User: What chemical problem does this site on the YgjP-like metallopeptidase domain-containing protein from Oscillospiraceae pose for an antibody Fv?

Target: MLDFLEEHLPERLRPLLEKARELLPELTRKYAELMGVEYGSVKITSAQKRFGSCSGKNNICYSYILMQYPIEAIEYVVVHELAHTVHHDHSRDFYNLIAEYMPDYKQREKLLKK

Starting design: VH: QVQLQESGPGLVAPSQSLSITCTVSGFSLDDASFNWVRQPPGKGLEWLGMIHYYGETYYNSALKSRLSISKDNSKSQVFLKMNSLHTDDTARYYCARGKNGRIKYWGQGTTLTVSS VL: DIVLTQSPASLSASVGETVTITCRASGNFGNARAWYQQKQGKSPQLLVYSANKLGDGVPSRFSGSGSGTQYSLKINSLQPEDFGSYYCQHRLGIPRTFGGGTKLEIK

Model: Its helices and connecting loop mix acidic, basic and hydrophobic side chains, so a binder must cover greasy surface without stranding nearby charges. Every structure and outcome here comes from evaluating computer-modelled interfaces, not from measurement. Numbering is sequential along each chain, including the binder's heavy chain (HC) and light chain (LC).

User: In the first trial, is HC D30W + HC N100L + HC G101H + LC G93R likely to hurt the interaction?

Model: Yes, severely, the predictions say. The backbones of HC D30, HC N100 and LC G93 originally hydrogen-bond to target R29, E33 and Y101 respectively, while HC G101 grazes target E33 and G36. The variant has no reliable pose. Enlarging the glycines may cause crowding, but no single substitution can be blamed.

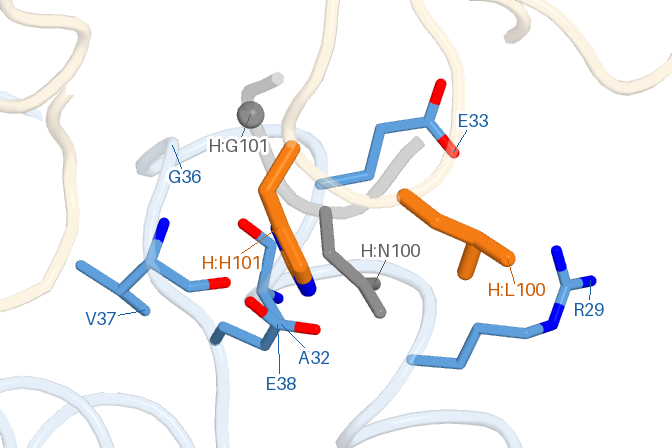
HC N100L and HC G101H near target E33, G36 and E38, with old side chains gray, new ones orange and target residues blue. Only one of the repeated predictions is pictured each time, with dashes for its possible hydrogen bonds; some don't hold up in repeat predictions, and the text doesn't count them.

User: Is binding worse or better with HC D31W?

Model: Worse, as predicted. The aspartate's backbone hydrogen-bonds to target R29, and with tryptophan the placement becomes uncertain. A small acid plausibly suits that arginine better than a bulky ring.

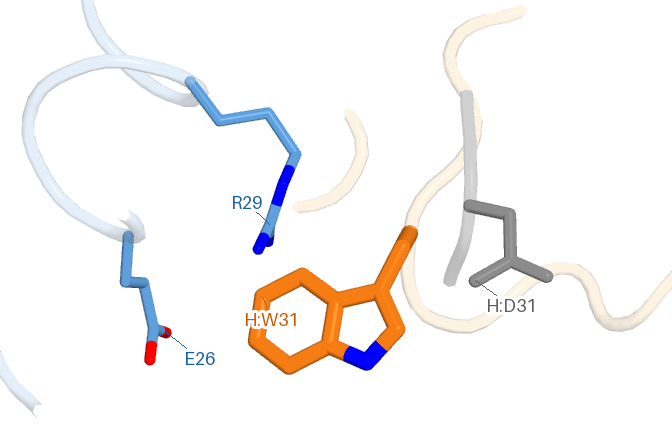
HC D31W with target E26 and R29.

User: Is HC G98Q a favourable change?

Model: Yes, it is predicted to be favourable. Glycine only brushes target E33, whereas glutamine hydrogen-bonds to both its side chain and its backbone. That reach apparently outweighs the loss of HC S33's contacts with target E33 and HC N100's packing against target E38. This becomes the working design.

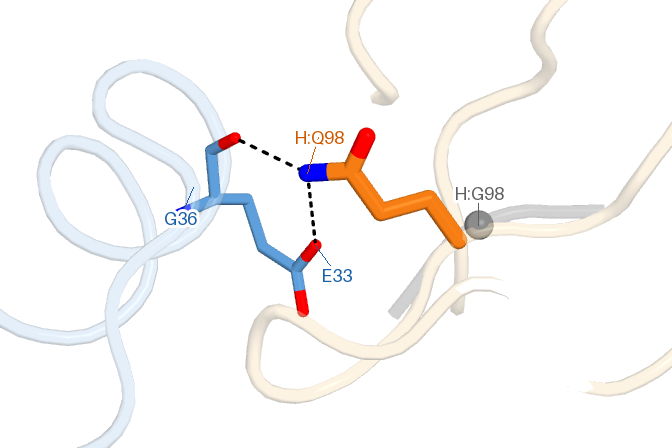
HC G98Q with target E33 and G36.

User: With HC Y53K, is binding tightened or loosened?

Model: Greatly loosened, by the look of the model. The tyrosine lies against target R29, K30 and E33, hydrogen-bonding to target E26 and the K30 backbone. Lysine yields no dependable pose, perhaps because it removes the ring and brings positive charge near basic residues.

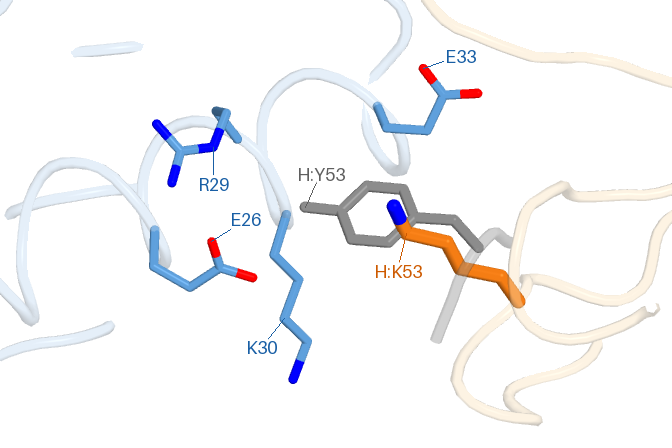
HC Y53K with target E26, R29, K30 and E33.

User: Is LC R96S likely to hurt?

Model: Yes, the predicted damage is large. Arginine donates a hydrogen bond to the backbone of target L34, which serine is probably too short to reach. The variant cannot be placed with confidence.

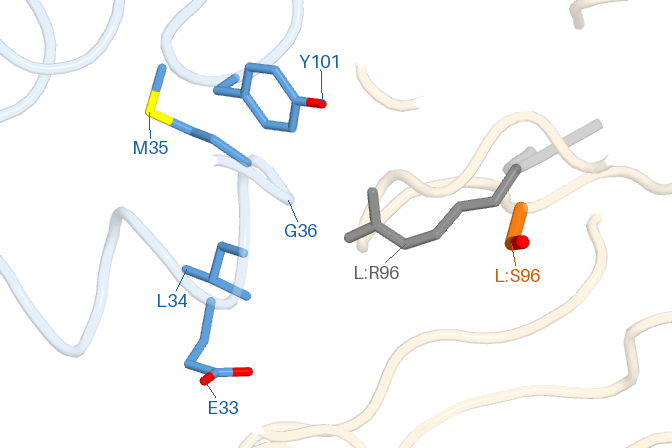
LC R96S with target E33, L34 and M35.

User: Is binding worse or better with HC H52L + HC I103L + LC G30V + LC R91K?

Model: Much better, by prediction. HC H52 hydrogen-bonds to the target K30 backbone and contacts K30, E33 and L34; leucine keeps just the packing against L34, a hydrophobic match. LC R91 rests on target G36, while lysine only skims M35 and G36. LC G30 grazes target V86, but valine makes no lasting contact, nor does either residue at HC 103. These contacts don't account for so large a gain, and the whole set enters the working design.

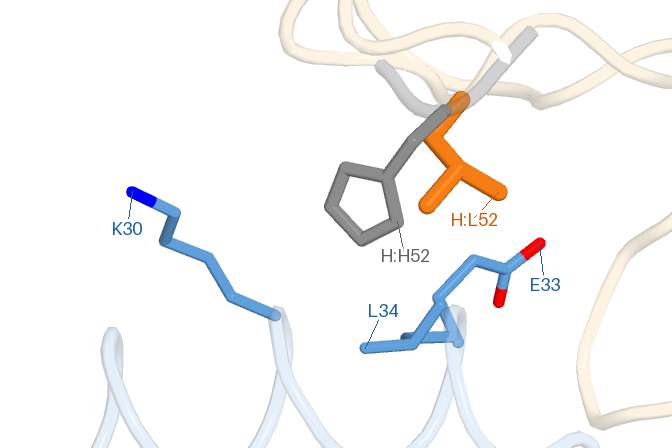
HC H52L with target K30, E33 and L34.

User: Is HC Y53R + LC L92S + LC I94P favourable?

Model: No, it is computed to be strongly unfavourable, with no trustworthy pose. The trial removes the tyrosine ring and LC L92's packing against target V86. LC I94's backbone also hydrogen-bonds to target E100, and proline has no amide hydrogen to donate. Any of these could contribute.

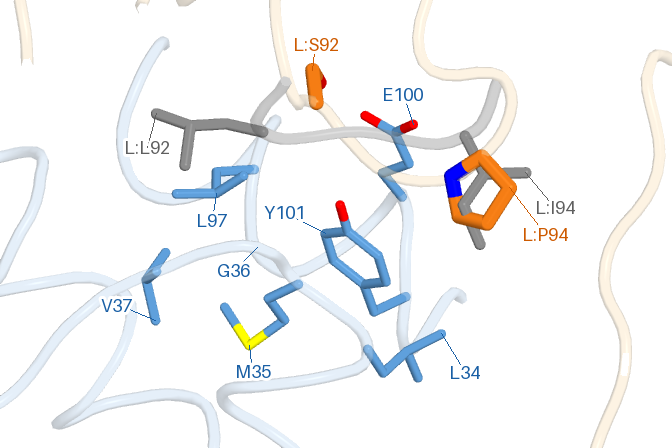
LC L92S and LC I94P, overlaid on the earlier design's pose, with target L34, L97, E100 and Y101.

User: With HC S33A + HC Y53R + HC Y54D + LC V30S, is binding tightened or loosened?

Model: Sharply loosened in the prediction. HC A33 loses serine's hydrogen bond to target E33, and HC Q98's bond to that side chain goes too. HC R53 gives up the tyrosine's hydrogen bonds and sits against the like-charged target R29. HC D54 trades a bond to the target K30 backbone for a salt bridge with its side chain, while LC S30 just grazes target V86. HC E56 also pairs with target K30, and HC M50 meets target L34, but these gains seemingly cannot offset the losses and repulsion.

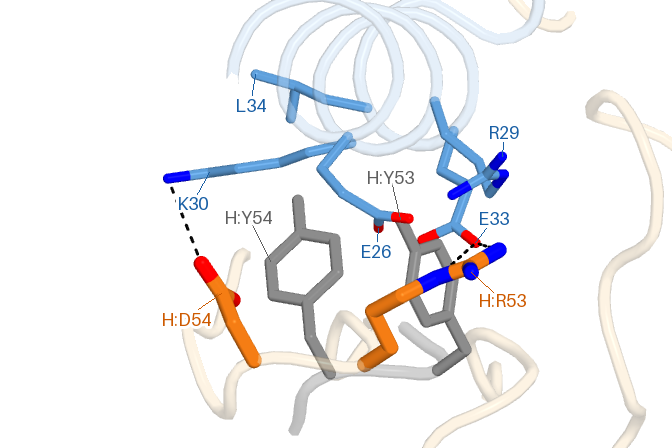
HC Y53R and HC Y54D with target E26, R29, K30 and E33.

User: Is LC L92S alone likely to hurt?

Model: No, the predicted interaction stays about the same. Leucine's packing against target V86 gives way to glancing contacts with target M35, L97, E100 and Y101, and LC R96 gains a hydrogen bond to target Y101. The leucine looks dispensable, which points to HC Y53R or LC I94P in the earlier combination. The working design is unchanged.

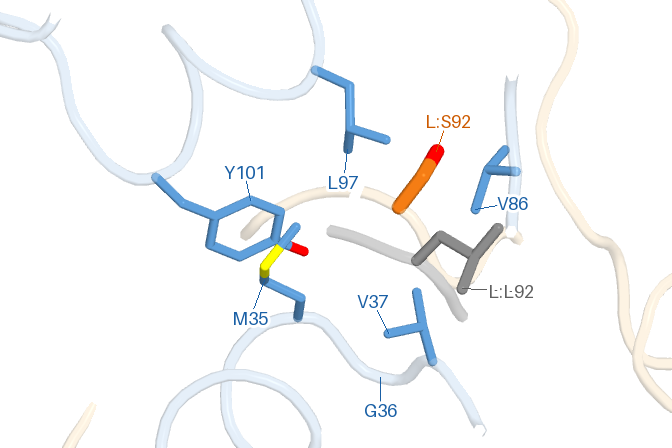
LC L92S with target M35, V86, L97 and Y101.

User: Is binding worse or better with HC K99Q?

Model: Neither; it is predicted to be essentially unchanged. Both residues only brush target E33, so the charge seems to add little. The working design keeps lysine.

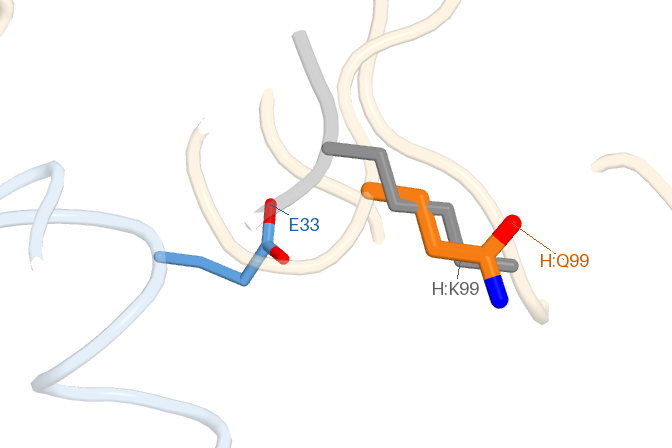
HC K99Q with target E33.

User: Is HC S33R + HC Y58N + LC F29Y + LC K91T favourable?

Model: No, the model finds it highly unfavourable and settles on no firm pose. Beforehand, HC S33 hydrogen-bonds to target E33, HC Y58 covers target L34, LC F29 lies against target L97, and LC K91 skims target M35 and G36. Arginine complements glutamate in charge but may not fit, and asparagine offers little hydrophobic cover; the causes cannot be separated.

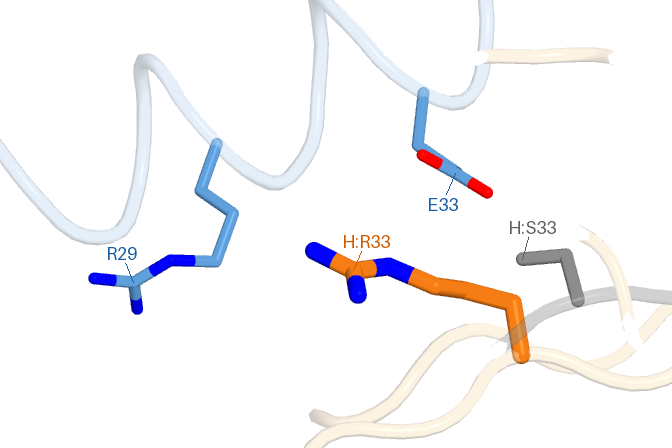
HC S33R with target R29 and E33.

User: With HC S33Y + LC N28H + LC F29N + LC V30L, is binding tightened or loosened?

Model: Considerably loosened, going by the prediction, and the pose is unresolved. The trial replaces the serine bonded to target E33 and the phenylalanine against target L97. LC N28 only grazes target D93, and LC V30 has no regular partner, so crowding at HC 33 or lost packing at LC 29 seems the likelier cause.

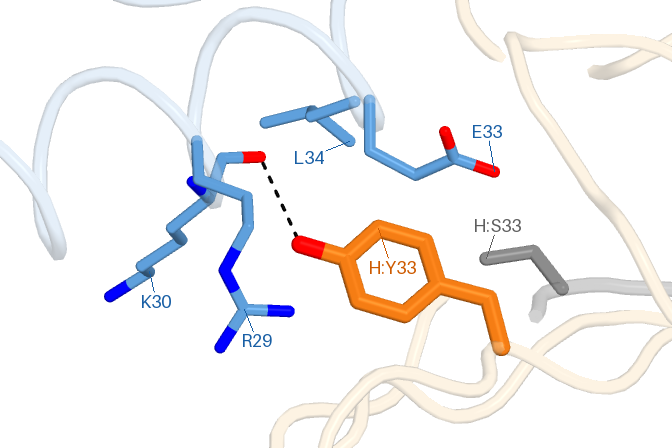
HC S33Y with target R29, K30, E33 and L34.

User: Is LC A32N + LC L92S + LC P95T likely to hurt?

Model: No, it is predicted to help. LC N32 hydrogen-bonds to the target G36 backbone, where alanine has no stable contact. LC S92 leaves target V86 and skims E100, while LC 95 stays out of contact. LC N31 gains bonds to target Y101 and the M35 backbone, and LC K91 to the target L34 backbone, as LC R96 releases the backbone of target E33 and L34. This rearranged network may explain the gain, though no substitution earns sole credit. All of them join the working design.

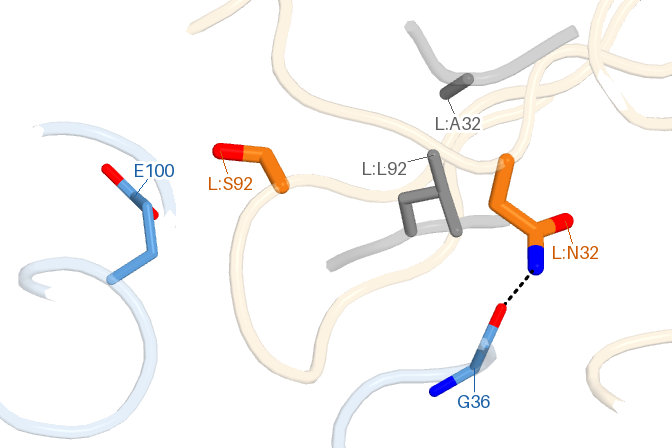
LC L92S and LC A32N with target G36 and E100, the old binder overlaid on the new pose.

User: Is binding worse or better with LC G93Y?

Model: Far worse, as computed. Tyrosine keeps glycine's backbone bonds to target E100 and Y101, packs against both and adds a bond to the E100 backbone. However, LC N31 and LC N32 lose their bonds to target M35, Y101 and G36, with LC N31 turning to the target T85 backbone. The bulk apparently displaces more valuable contacts than it adds.

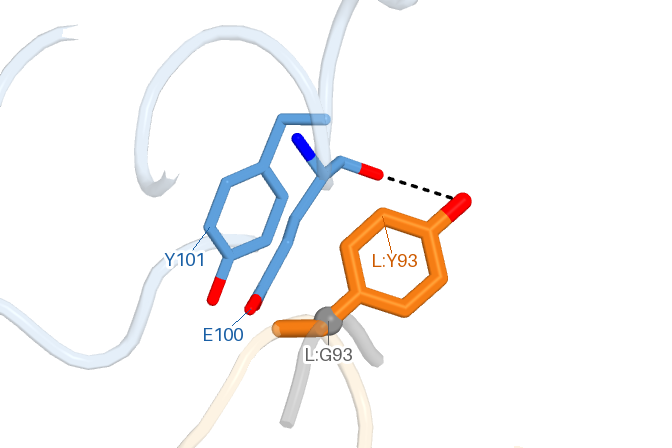
LC G93Y with target E100 and Y101.

User: Is HC A32Y + HC Y54F + HC T57A favourable?

Model: It is predicted to be neutral. Phenylalanine lies against target K30 as tyrosine does, suggesting the hydroxyl is unnecessary here. HC 32 and HC 57 make no persistent contact before or after. The set is not carried forward.

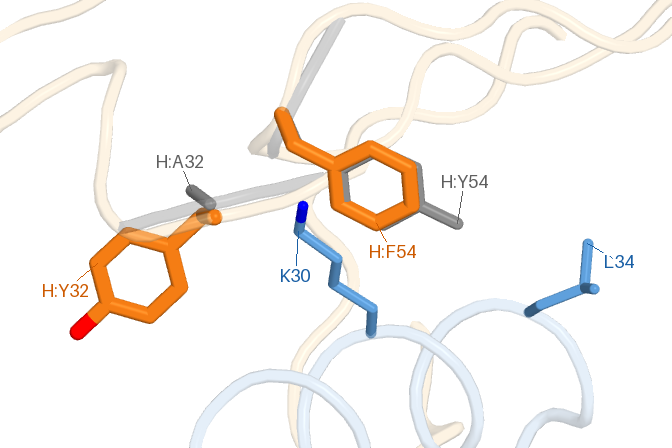
HC Y54F and HC A32Y with target K30 and L34.

User: Which design is best overall?

Model: The working design, carrying HC H52L + HC G98Q + HC I103L + LC G30V + LC A32N + LC R91K + LC L92S + LC P95T. Its interface is confidently modelled, and its predicted binding is far better than the starting design's.

Final design: VH: QVQLQESGPGLVAPSQSLSITCTVSGFSLDDASFNWVRQPPGKGLEWLGMILYYGETYYNSALKSRLSISKDNSKSQVFLKMNSLHTDDTARYYCARQKNGRLKYWGQGTTLTVSS VL: DIVLTQSPASLSASVGETVTITCRASGNFVNNRAWYQQKQGKSPQLLVYSANKLGDGVPSRFSGSGSGTQYSLKINSLQPEDFGSYYCQHKSGITRTFGGGTKLEIK

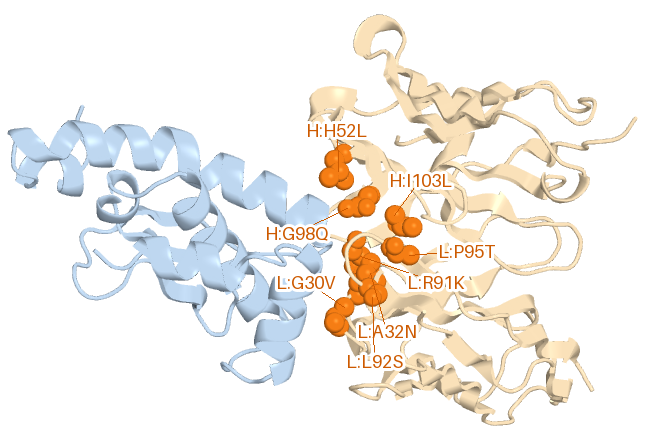
The whole final complex, with the target pale blue, the binder pale orange and side chains that differ from the start as orange spheres.

User: What does this target want from a binder?

Model: The predictions favour tyrosine at HC 53, spanning target E26, R29, K30 and E33, with glutamine at HC 98 and a small serine at HC 33 bonding to target E33. HC L52, HC Y58 and LC I94 give target L34 hydrophobic cover, and a ring at HC 54 rests on target K30. HC D31 and HC R102 supply opposite charges for target R29 and E38. Polar donors at LC N31, LC N32 and LC K91 hold the target backbone from L34 to G36, while LC G93 meets target E100 and Y101 through its own backbone.

The predictions argue against positive charge at HC 53, bulk at HC 31 or LC 93, and shortening LC R96 to serine, although that last change is tested only before the light-chain contacts rearrange. Large residues at HC 33 and proline at LC 94 are also suspect, but appear only in combinations.